Designing a nanobody against assimilatory nitrite reductase

The target is the assimilatory nitrite reductase [NAD(P)H] small subunit from Paenibacillaceae: MLHPVAEQLVCFYEIGNIDDFPKKVGRVVCVEETEVALFRLDDDQFYAVANRNPHPRGGTLVDGIVSDLFLYDPLYDWKISLVDGTVQAPDRGQVEVYPVVVEGKTVKLGLPACDNFLS

Starting nanobody, numbered sequentially along the chain: QVQLQESGGGLVQAGGSLRLSCAASGIIISTHYAAWYRQTPGKQRERIAIILIGGKTKYVDSVKGRFTISRDDAKNTMYLQMNSLIPEDTAVYYCNLFRFPGDLVEDFWGRGTQVTVSS

Computed backbone of the complex, before any changes:
Amino acid sequence: MLHPVAEQLVCFYEIGNIDDFPKKVGRVVCVEETEVALFRLDDDQFYAVANRNPHPRGGTLVDGIVSDLFLYDPLYDWKISLVDGTVQAPDRGQVEVYPVVVEGKTVKLGLPACDNFLS
Amino acid sequence: QVQLQESGGGLVQAGGSLRLSCAASGIIISTHYAAWYRQTPGKQRERIAIILIGGKTKYVDSVKGRFTISRDDAKNTMYLQMNSLIPEDTAVYYCNLFRFPGDLVEDFWGRGTQVTVSS
């Protein structure tokens, strides 16, 4: 079921100003010990994925090349959707994707809620 | 059609153990965040354990050290091992899969299984 991001599923953290992020260049952002590769696209849309290559041999994703809505990883040339984190055929895999919202000029990264505030 | 089915709930004496299972069909567990929630009457549903897409697990303080979330990708099933149960653990337990396509949430829920811990 698709719906807007719900607070009880996601905690948002301020990670900077929109002007701090060059277009189509990956930036490492660390929040709550989670290392994220953040990519800003031409329309001021942001996409965030775990900075951990889904390839069995590992590595990072931040130095990958973005074209359209796909990330081409820097080590193995795997094509990864920035929208849902799926590795495209013929390869197989999944990368964790995080929501990013922009409020005014403030960029916020969403992480799955750690929960204690729901009880 | 996506279906999540919990099993393994029931009545257990305090100090005992249960293992809950969540079998998924029509969806691949390893491509989503996988979580267990619980709910007591009159309270909001609480996320108590989560597996991130990369496999890292997190727990609320009230269950940390007693509960273990896991998954078996070959069986497309996730589990919650619950040890050292106390009456306060009495609740309906739900399995949940979710991810963030873009700035939306796609989530799926099981029907729930009752766990009752008697003193």
């Amino acid at each position: 079921m698709l719906h807007p991001v719900a607070e009880q599923l996601v905690c948002f953290y301020e990670i900077g100003n929109i002007d701090d992020f060059p277009k189509k260049v990956g930036r490492v952002v660390c929040v709550e010990e989670t290392e994220v590769a953040l990519f800003r696209l031409d329309d001021d849309q942001f996409y965030a994925v775990a900075n951990r290559n889904p390839h069995p041999r590992g590595g990072t994703l931040v130095d990958g090349i973005v074209s359209d809505l796909f990330l081409y990883d820097p080590l193995y040339d795997w094509k990864i959707s920035l929208v849902d984190g799926t590795v495209q055929a013929p390869d197989r895999g999944q990368v964790e994707v995080y929501p990013v919202v922009v409020e005014g000029k403030t960029v916020k990264l969403g992480l799955p809620a750690c929960d204690n505030f729901l009880s | 059609q996506v279906q999540l089915q919990e099993s393994g709930g029931g009545l257990v004496q305090a100090g005992g153990s249960l293992r809950l299972s969540c079998a998924a069909s029509g969806i691949i567990i390893s491509t989503h965040y996988a979580a267990w929630y619980r709910q007591t009457p009159g309270k909001q549903r609480e996320r108590i354990a989560i597996i991130l897409i990369g496999g890292k697990t997190k727990y609320v303080d009230s269950v940390k050290g007693r509960f273990t979330i896991s998954r078996d990708d070959a069986k497309n099933t996730m589990y919650l091992q619950m040890n050292s149960l106390i009456p306060e653990d009495t609740a309906v337990y739900y399995c949940n899969l979710f991810r963030f396509p873009g700035d939306l949430v796609e989530d799926f829920w099981g029907r729930g299984t009752q766990v009752t811990v008697s003193s």

All structures and binding effects here are computed from modelled interfaces, not measured.

1. Does changing the binder's G to W at position 54 improve binding, or is it a liability? It is a predicted liability, so the starting design remains the parent sequence. This CDR2 glycine only grazes target R52 and E96, and with tryptophan no reliable binding pose emerges. The rigid indole may be too large for the site.

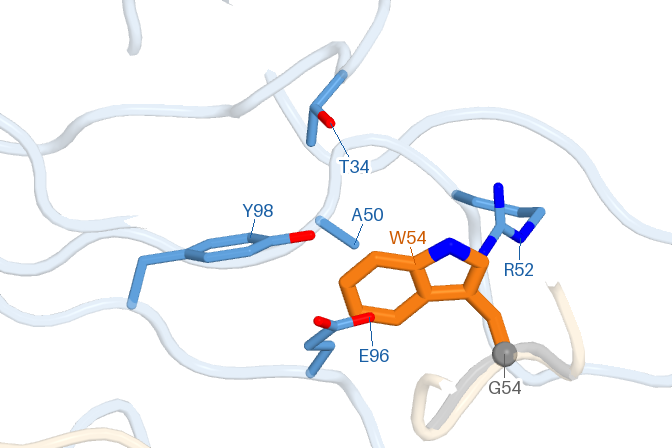
G (gray) to W (orange) at position 54, overlaid on the earlier pose, with target residues including R52 and E96 in blue. Each close-up shows one of several predicted models, with close polar atoms joined by dashes; a bond that most other predictions lack is treated as absent in the text.

2. Does a variant with I to S at position 53 and P to I at position 101 gain or lose affinity? It gains a great deal of predicted affinity and becomes the parent sequence. In CDR2, serine replaces packing against target Q94 and E96 with a hydrogen bond to E96, a natural partner for a hydroxyl. In CDR3, isoleucine rests against target D84, whereas proline made little contact, and binder D103 gains a backbone hydrogen bond with target V5. Either substitution could be responsible.

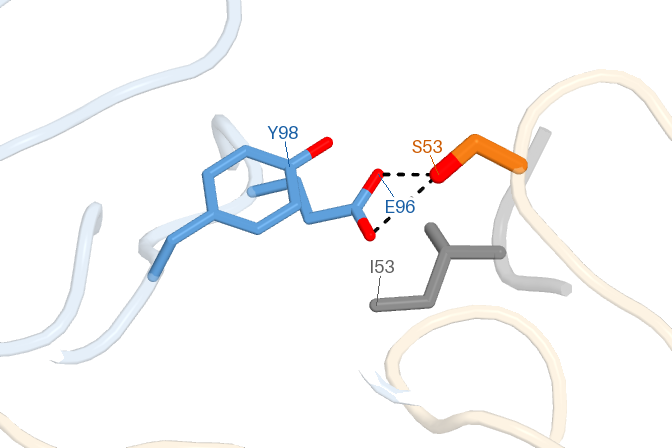
I to S at position 53, with the old binder overlaid on the new pose, near target E96 and Y98.

3. If the parent sequence acquires K to L at position 58 and F to L at position 100, which way does binding move? Sharply downward, the prediction says, and neither is kept. Binder K58 in CDR2 forms a salt bridge with target E32, while binder F100 in CDR3 nestles among target V5, V10, V97, P99, L111 and P112. The variant has no dependable pose, which could reflect losing the charge, the ring or both.

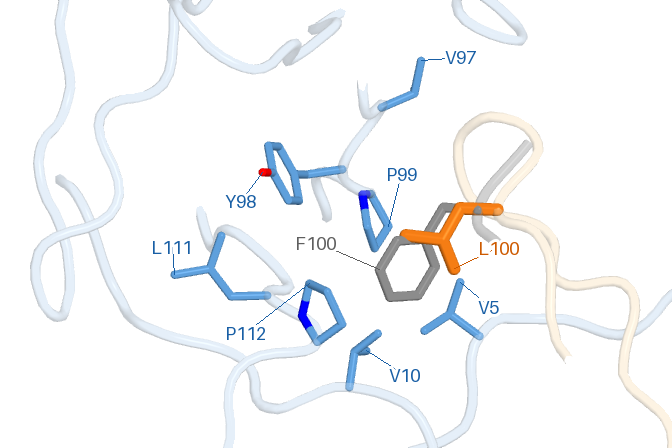
F to L at position 100, among target V5, V10, V97, P99, L111 and P112.

4. Would F to I at position 100 with V to L at position 105 disrupt binding? Yes, predicted binding is badly disrupted, and the parent sequence stands. Isoleucine retains only target V97 and P99, suggesting it cannot span the hydrophobic patch that the ring covers. Further along CDR3, leucine keeps the backbone bond to target H3 but trades target Q8 for L9.

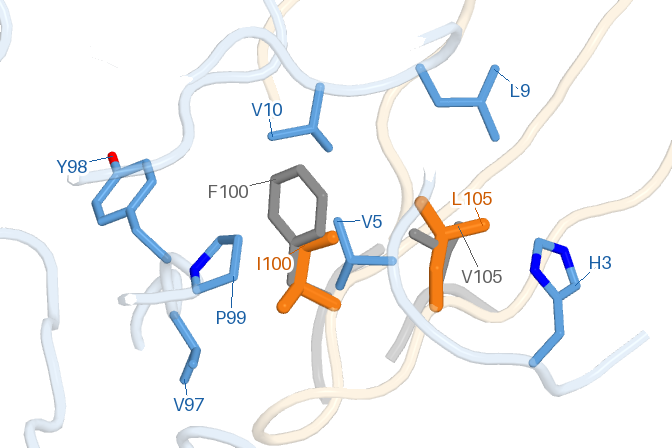
F to I at position 100 and V to L at position 105, with target H3, L9, V97 and P99.

5. Is D to L at position 103 an improvement or a liability? It improves predicted binding and is carried forward. This CDR3 residue keeps its backbone bond with target V5 and now also lies against target P99. A nonpolar side chain probably suits these hydrophobic neighbors better than a carboxylate does.

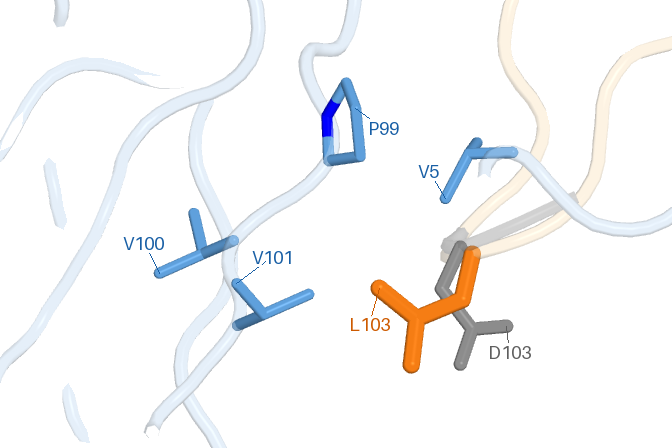
D to L at position 103, beside target V5, P99 and V101.

6. Does K to L at position 58, on its own, gain or lose affinity? Neither: computed affinity is about the same, and lysine stays. The salt bridge to target E32 and contact with target F117 give way to packing against target L118. That even trade points to position 100 as the likelier cause of the loss in round 3.

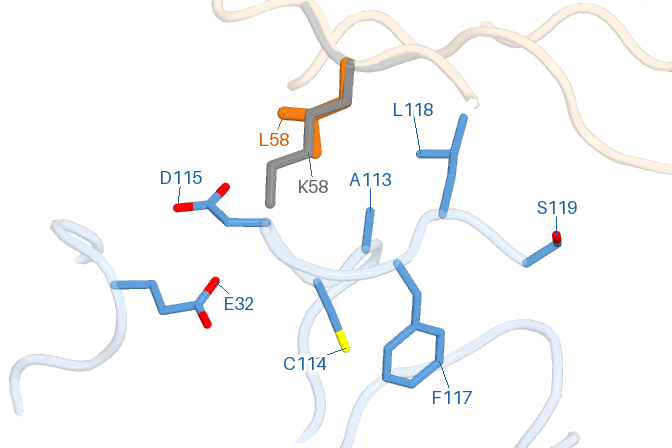
K to L at position 58, with target E32, F117 and L118.

7. Suppose the parent sequence takes I to L at position 101 and G to K at position 102: where does binding go? Downward, by prediction, so both are dropped. Leucine holds on to target D84 but not V83. Lysine preserves CDR3's backbone bond to target V83 and reaches target F46 and Y47. With contacts both gained and lost, the cause is unclear.

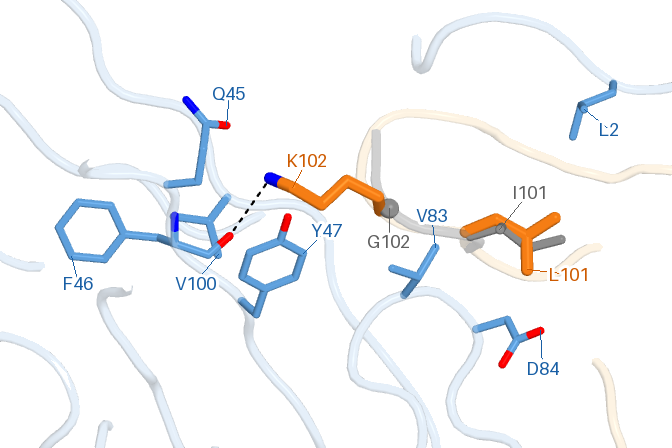
I to L at position 101 and G to K at position 102, near target F46, Y47, V83 and D84.

8. Would V to H at position 105 with E to L at position 106 disrupt binding? Yes, modelled binding weakens, and the pair is set aside. Histidine maintains the contacts with target H3 but loses valine's packing against target V5 and Q8. Leucine adds target M1 to the existing L2 contact, while binder D107 loses its side-chain hydrogen bond to target H3. The losses apparently outweigh the new packing.

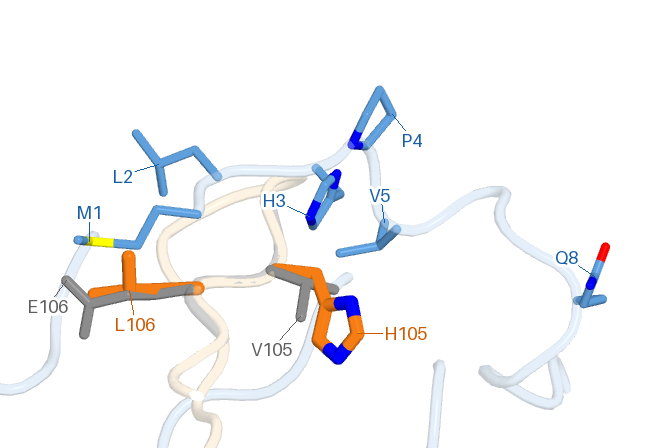
V to H at position 105 and E to L at position 106, along target M1, L2, H3, V5 and Q8.

9. Do Y to F at position 33 and L to Y at position 52 help or hinder binding? They improve predicted binding, and both enter the parent sequence. In CDR1, phenylalanine gives up a hydrogen bond to target E96 but adds packing against target Y98. In CDR2, tyrosine also meets target Y98 and hydrogen-bonds to the backbone of target P112. This aromatic cluster plausibly explains the shared gain.

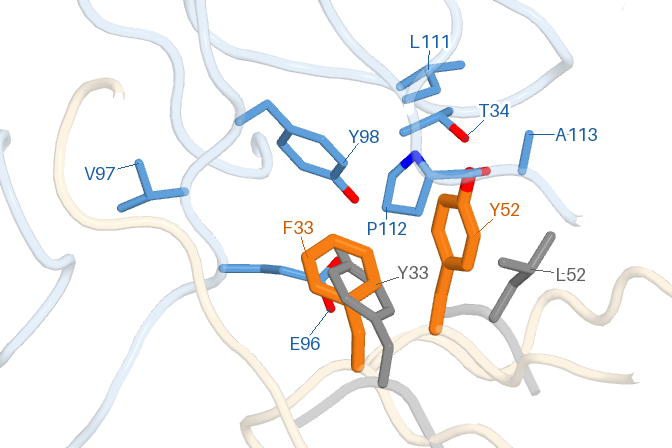
Y to F at position 33 and L to Y at position 52, with target E96, Y98 and P112.

10. Does the variant with F to I at position 33 gain or lose affinity? It loses predicted affinity, so phenylalanine remains. Isoleucine still touches target E96 but no longer reaches target Y98 or P112. Both aromatic residues tried here contact P112, which suggests that a ring supplies the necessary reach.

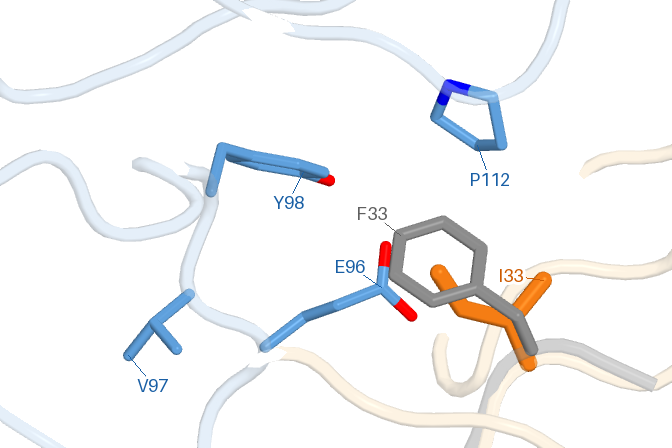
F to I at position 33, near target E96, Y98 and P112.

11. With F to Y at position 33 and Y to F at position 52, which direction would binding move? Far downward in the prediction, and the parent sequence is unchanged. Binder Y33 regains its hydrogen bond to target E96, but binder F52 has no hydroxyl for the backbone of target P112, and both rings lose target Y98. Which ring carries the hydroxyl seems to matter greatly.

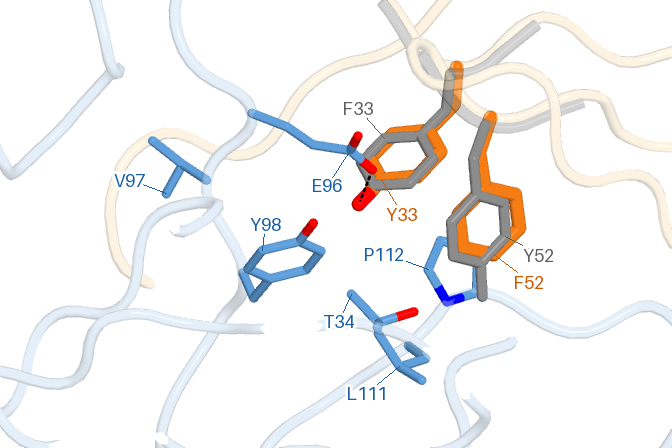
F to Y at position 33 and Y to F at position 52, beside target E96, Y98 and P112.

12. Would G to L at position 54 disrupt binding? No, predicted binding looks undisturbed, though glycine is retained. Leucine turns a glancing contact with target R52 into packing, without evident benefit. The site apparently has room for a moderate side chain, if not for tryptophan.

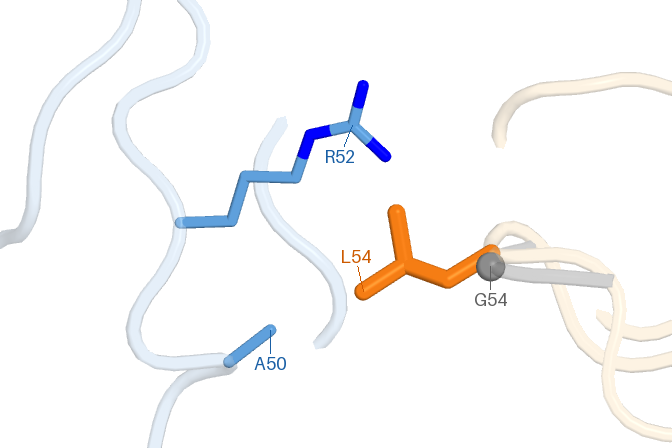
G to L at position 54, next to target A50 and R52.

13. Do Y to E at position 59 and F to T at position 98 improve binding, or are they a liability? They are a large predicted liability and are discarded. Binder Y59 in CDR2 only brushes target C114, whereas binder F98 in CDR3 leans on target P112. Neither replacement holds a steady contact, and the binder's framework R47 loses target Q8 and L9. Removing a ring from P112 is a plausible cause, but this round does not isolate it.

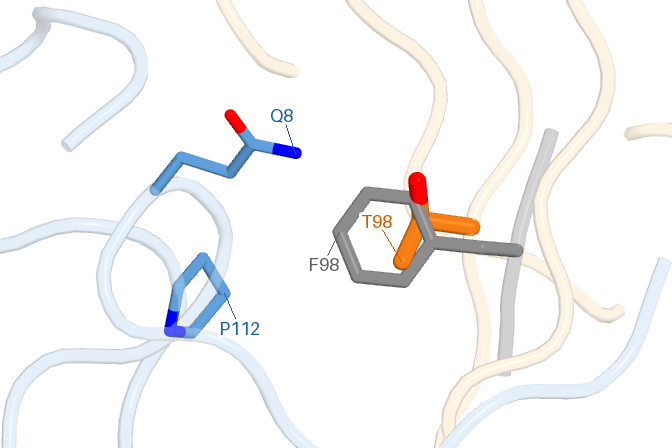
F to T at position 98, with target Q8 and P112.

14. Is affinity gained or lost with S to K at position 53 and I to F at position 101? Predicted affinity falls, and neither is adopted. Lysine replaces serine's hydrogen bonds to target R52 and E96 with a salt bridge to E96, and phenylalanine adds target L2 and Q94. However, binder Y52 loses target Y98, and binder R99 loses its bond to the backbone of target D84. The larger side chains may unsettle their neighbors.

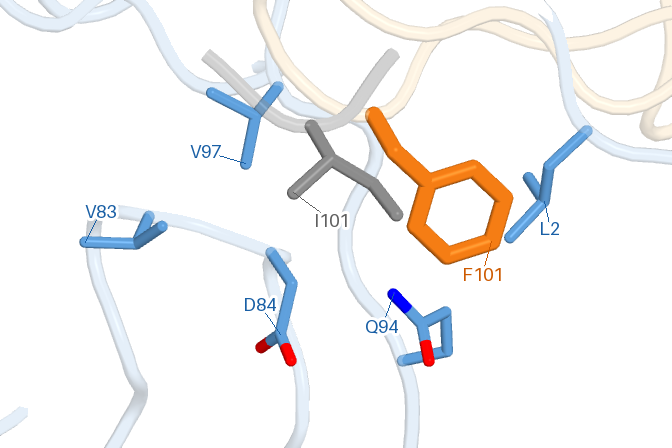
I to F at position 101, among target L2, D84 and Q94.

15. If the parent sequence acquires L to M at position 104, where does binding move? Probably nowhere: the prediction stays flat, and leucine stays too. This CDR3 leucine skims the target's N-terminal segment, while methionine settles against target L2, H3 and P4. Binder L103 loses packing with target V5, perhaps cancelling any benefit.

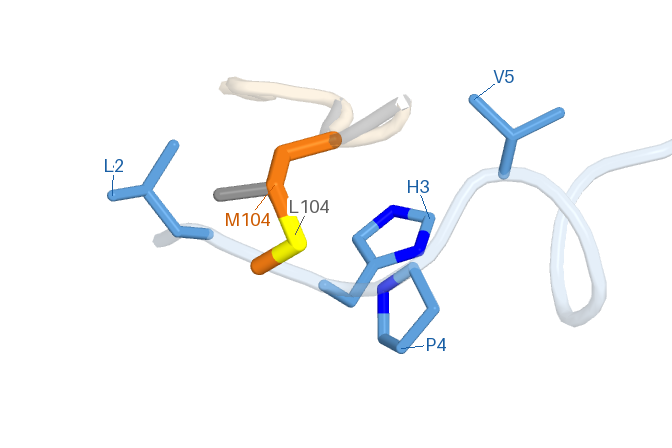
L to M at position 104, along target L2, H3, P4 and V5.

16. Would K to N at position 56 with G to M at position 102 disrupt binding? No, computed binding is about level, and the parent sequence carries on without them. In CDR2, asparagine loses lysine's hydrogen bond to the backbone of target E32. Methionine adds packing against target Y47 and V83 while keeping the backbone bond to V83. The effects may offset each other, or both may be small.

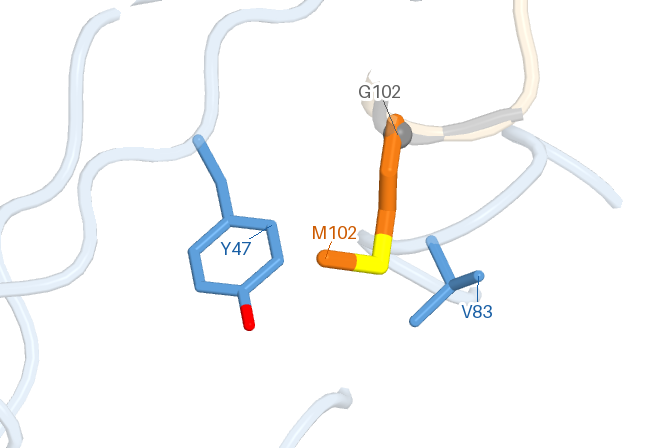
G to M at position 102, beside target Y47 and V83.

17. Are S to D at position 53 and F to L at position 100 an improvement or a liability? They are a severe predicted liability and are not kept. Aspartate forms a salt bridge with target R52 but brings a negative charge close to target E96. Leucine gains backbone hydrogen bonds yet loses packing with target V5, V10 and V97, and binder G102 loses its bond to target V83. Repulsion and poorer hydrophobic coverage may both contribute.

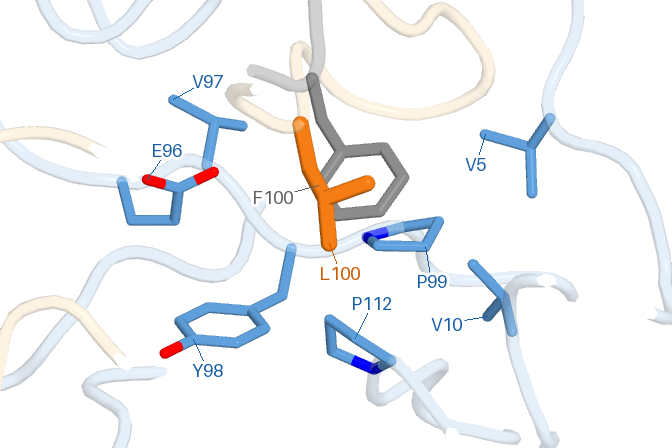
F to L at position 100, with target V5, V10, E96, V97, P99 and P112.

The best design comes from round 9 and is predicted to bind far better than the start, with a confidently modelled interface. It carries Y to F at position 33, L to Y at position 52, I to S at position 53, P to I at position 101 and D to L at position 103.

Final sequence: QVQLQESGGGLVQAGGSLRLSCAASGIIISTHFAAWYRQTPGKQRERIAIIYSGGKTKYVDSVKGRFTISRDDAKNTMYLQMNSLIPEDTAVYYCNLFRFIGLLVEDFWGRGTQVTVSS

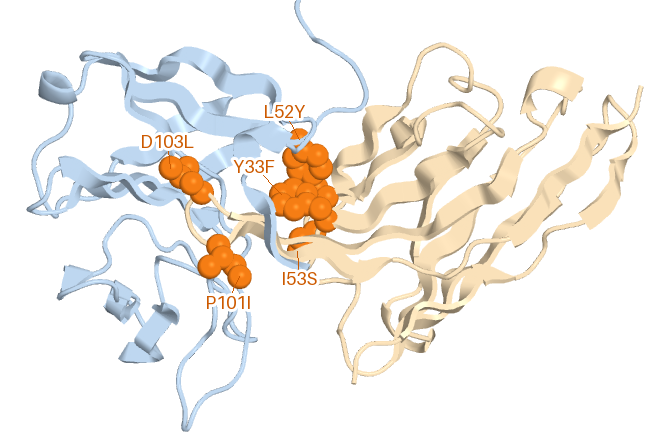
The final complex, with the target pale blue, the binder pale orange and the side chains that differ from the start as orange spheres.

The predictions favor aromatic side chains on this target's hydrophobic surface. Binder F100 covers target V5, V10, V97, P99 and P112, binder F33 and Y52 share target Y98 and P112, and binder F98 also meets P112. Backbone hydrogen bonds from binder positions 102, 103, 105 and 107 fasten CDR3 to target V83, V5, H3 and M1, respectively, and leucine is preferred to aspartate at binder position 103. A small polar serine at 53, isoleucine at 101 and valine at 105 also appear favored, although these positions change only alongside others.

The predictions disfavor tryptophan at binder position 54, isoleucine at 33 and moving the hydroxyl from 52 to 33. Every variant lacking the ring at 98 or 100 fares far worse, though each carries a second substitution. Extra packing from leucine at 54 or methionine at 104 brings no predicted gain, so preserving the aromatic core and the CDR3 backbone bonds comes first.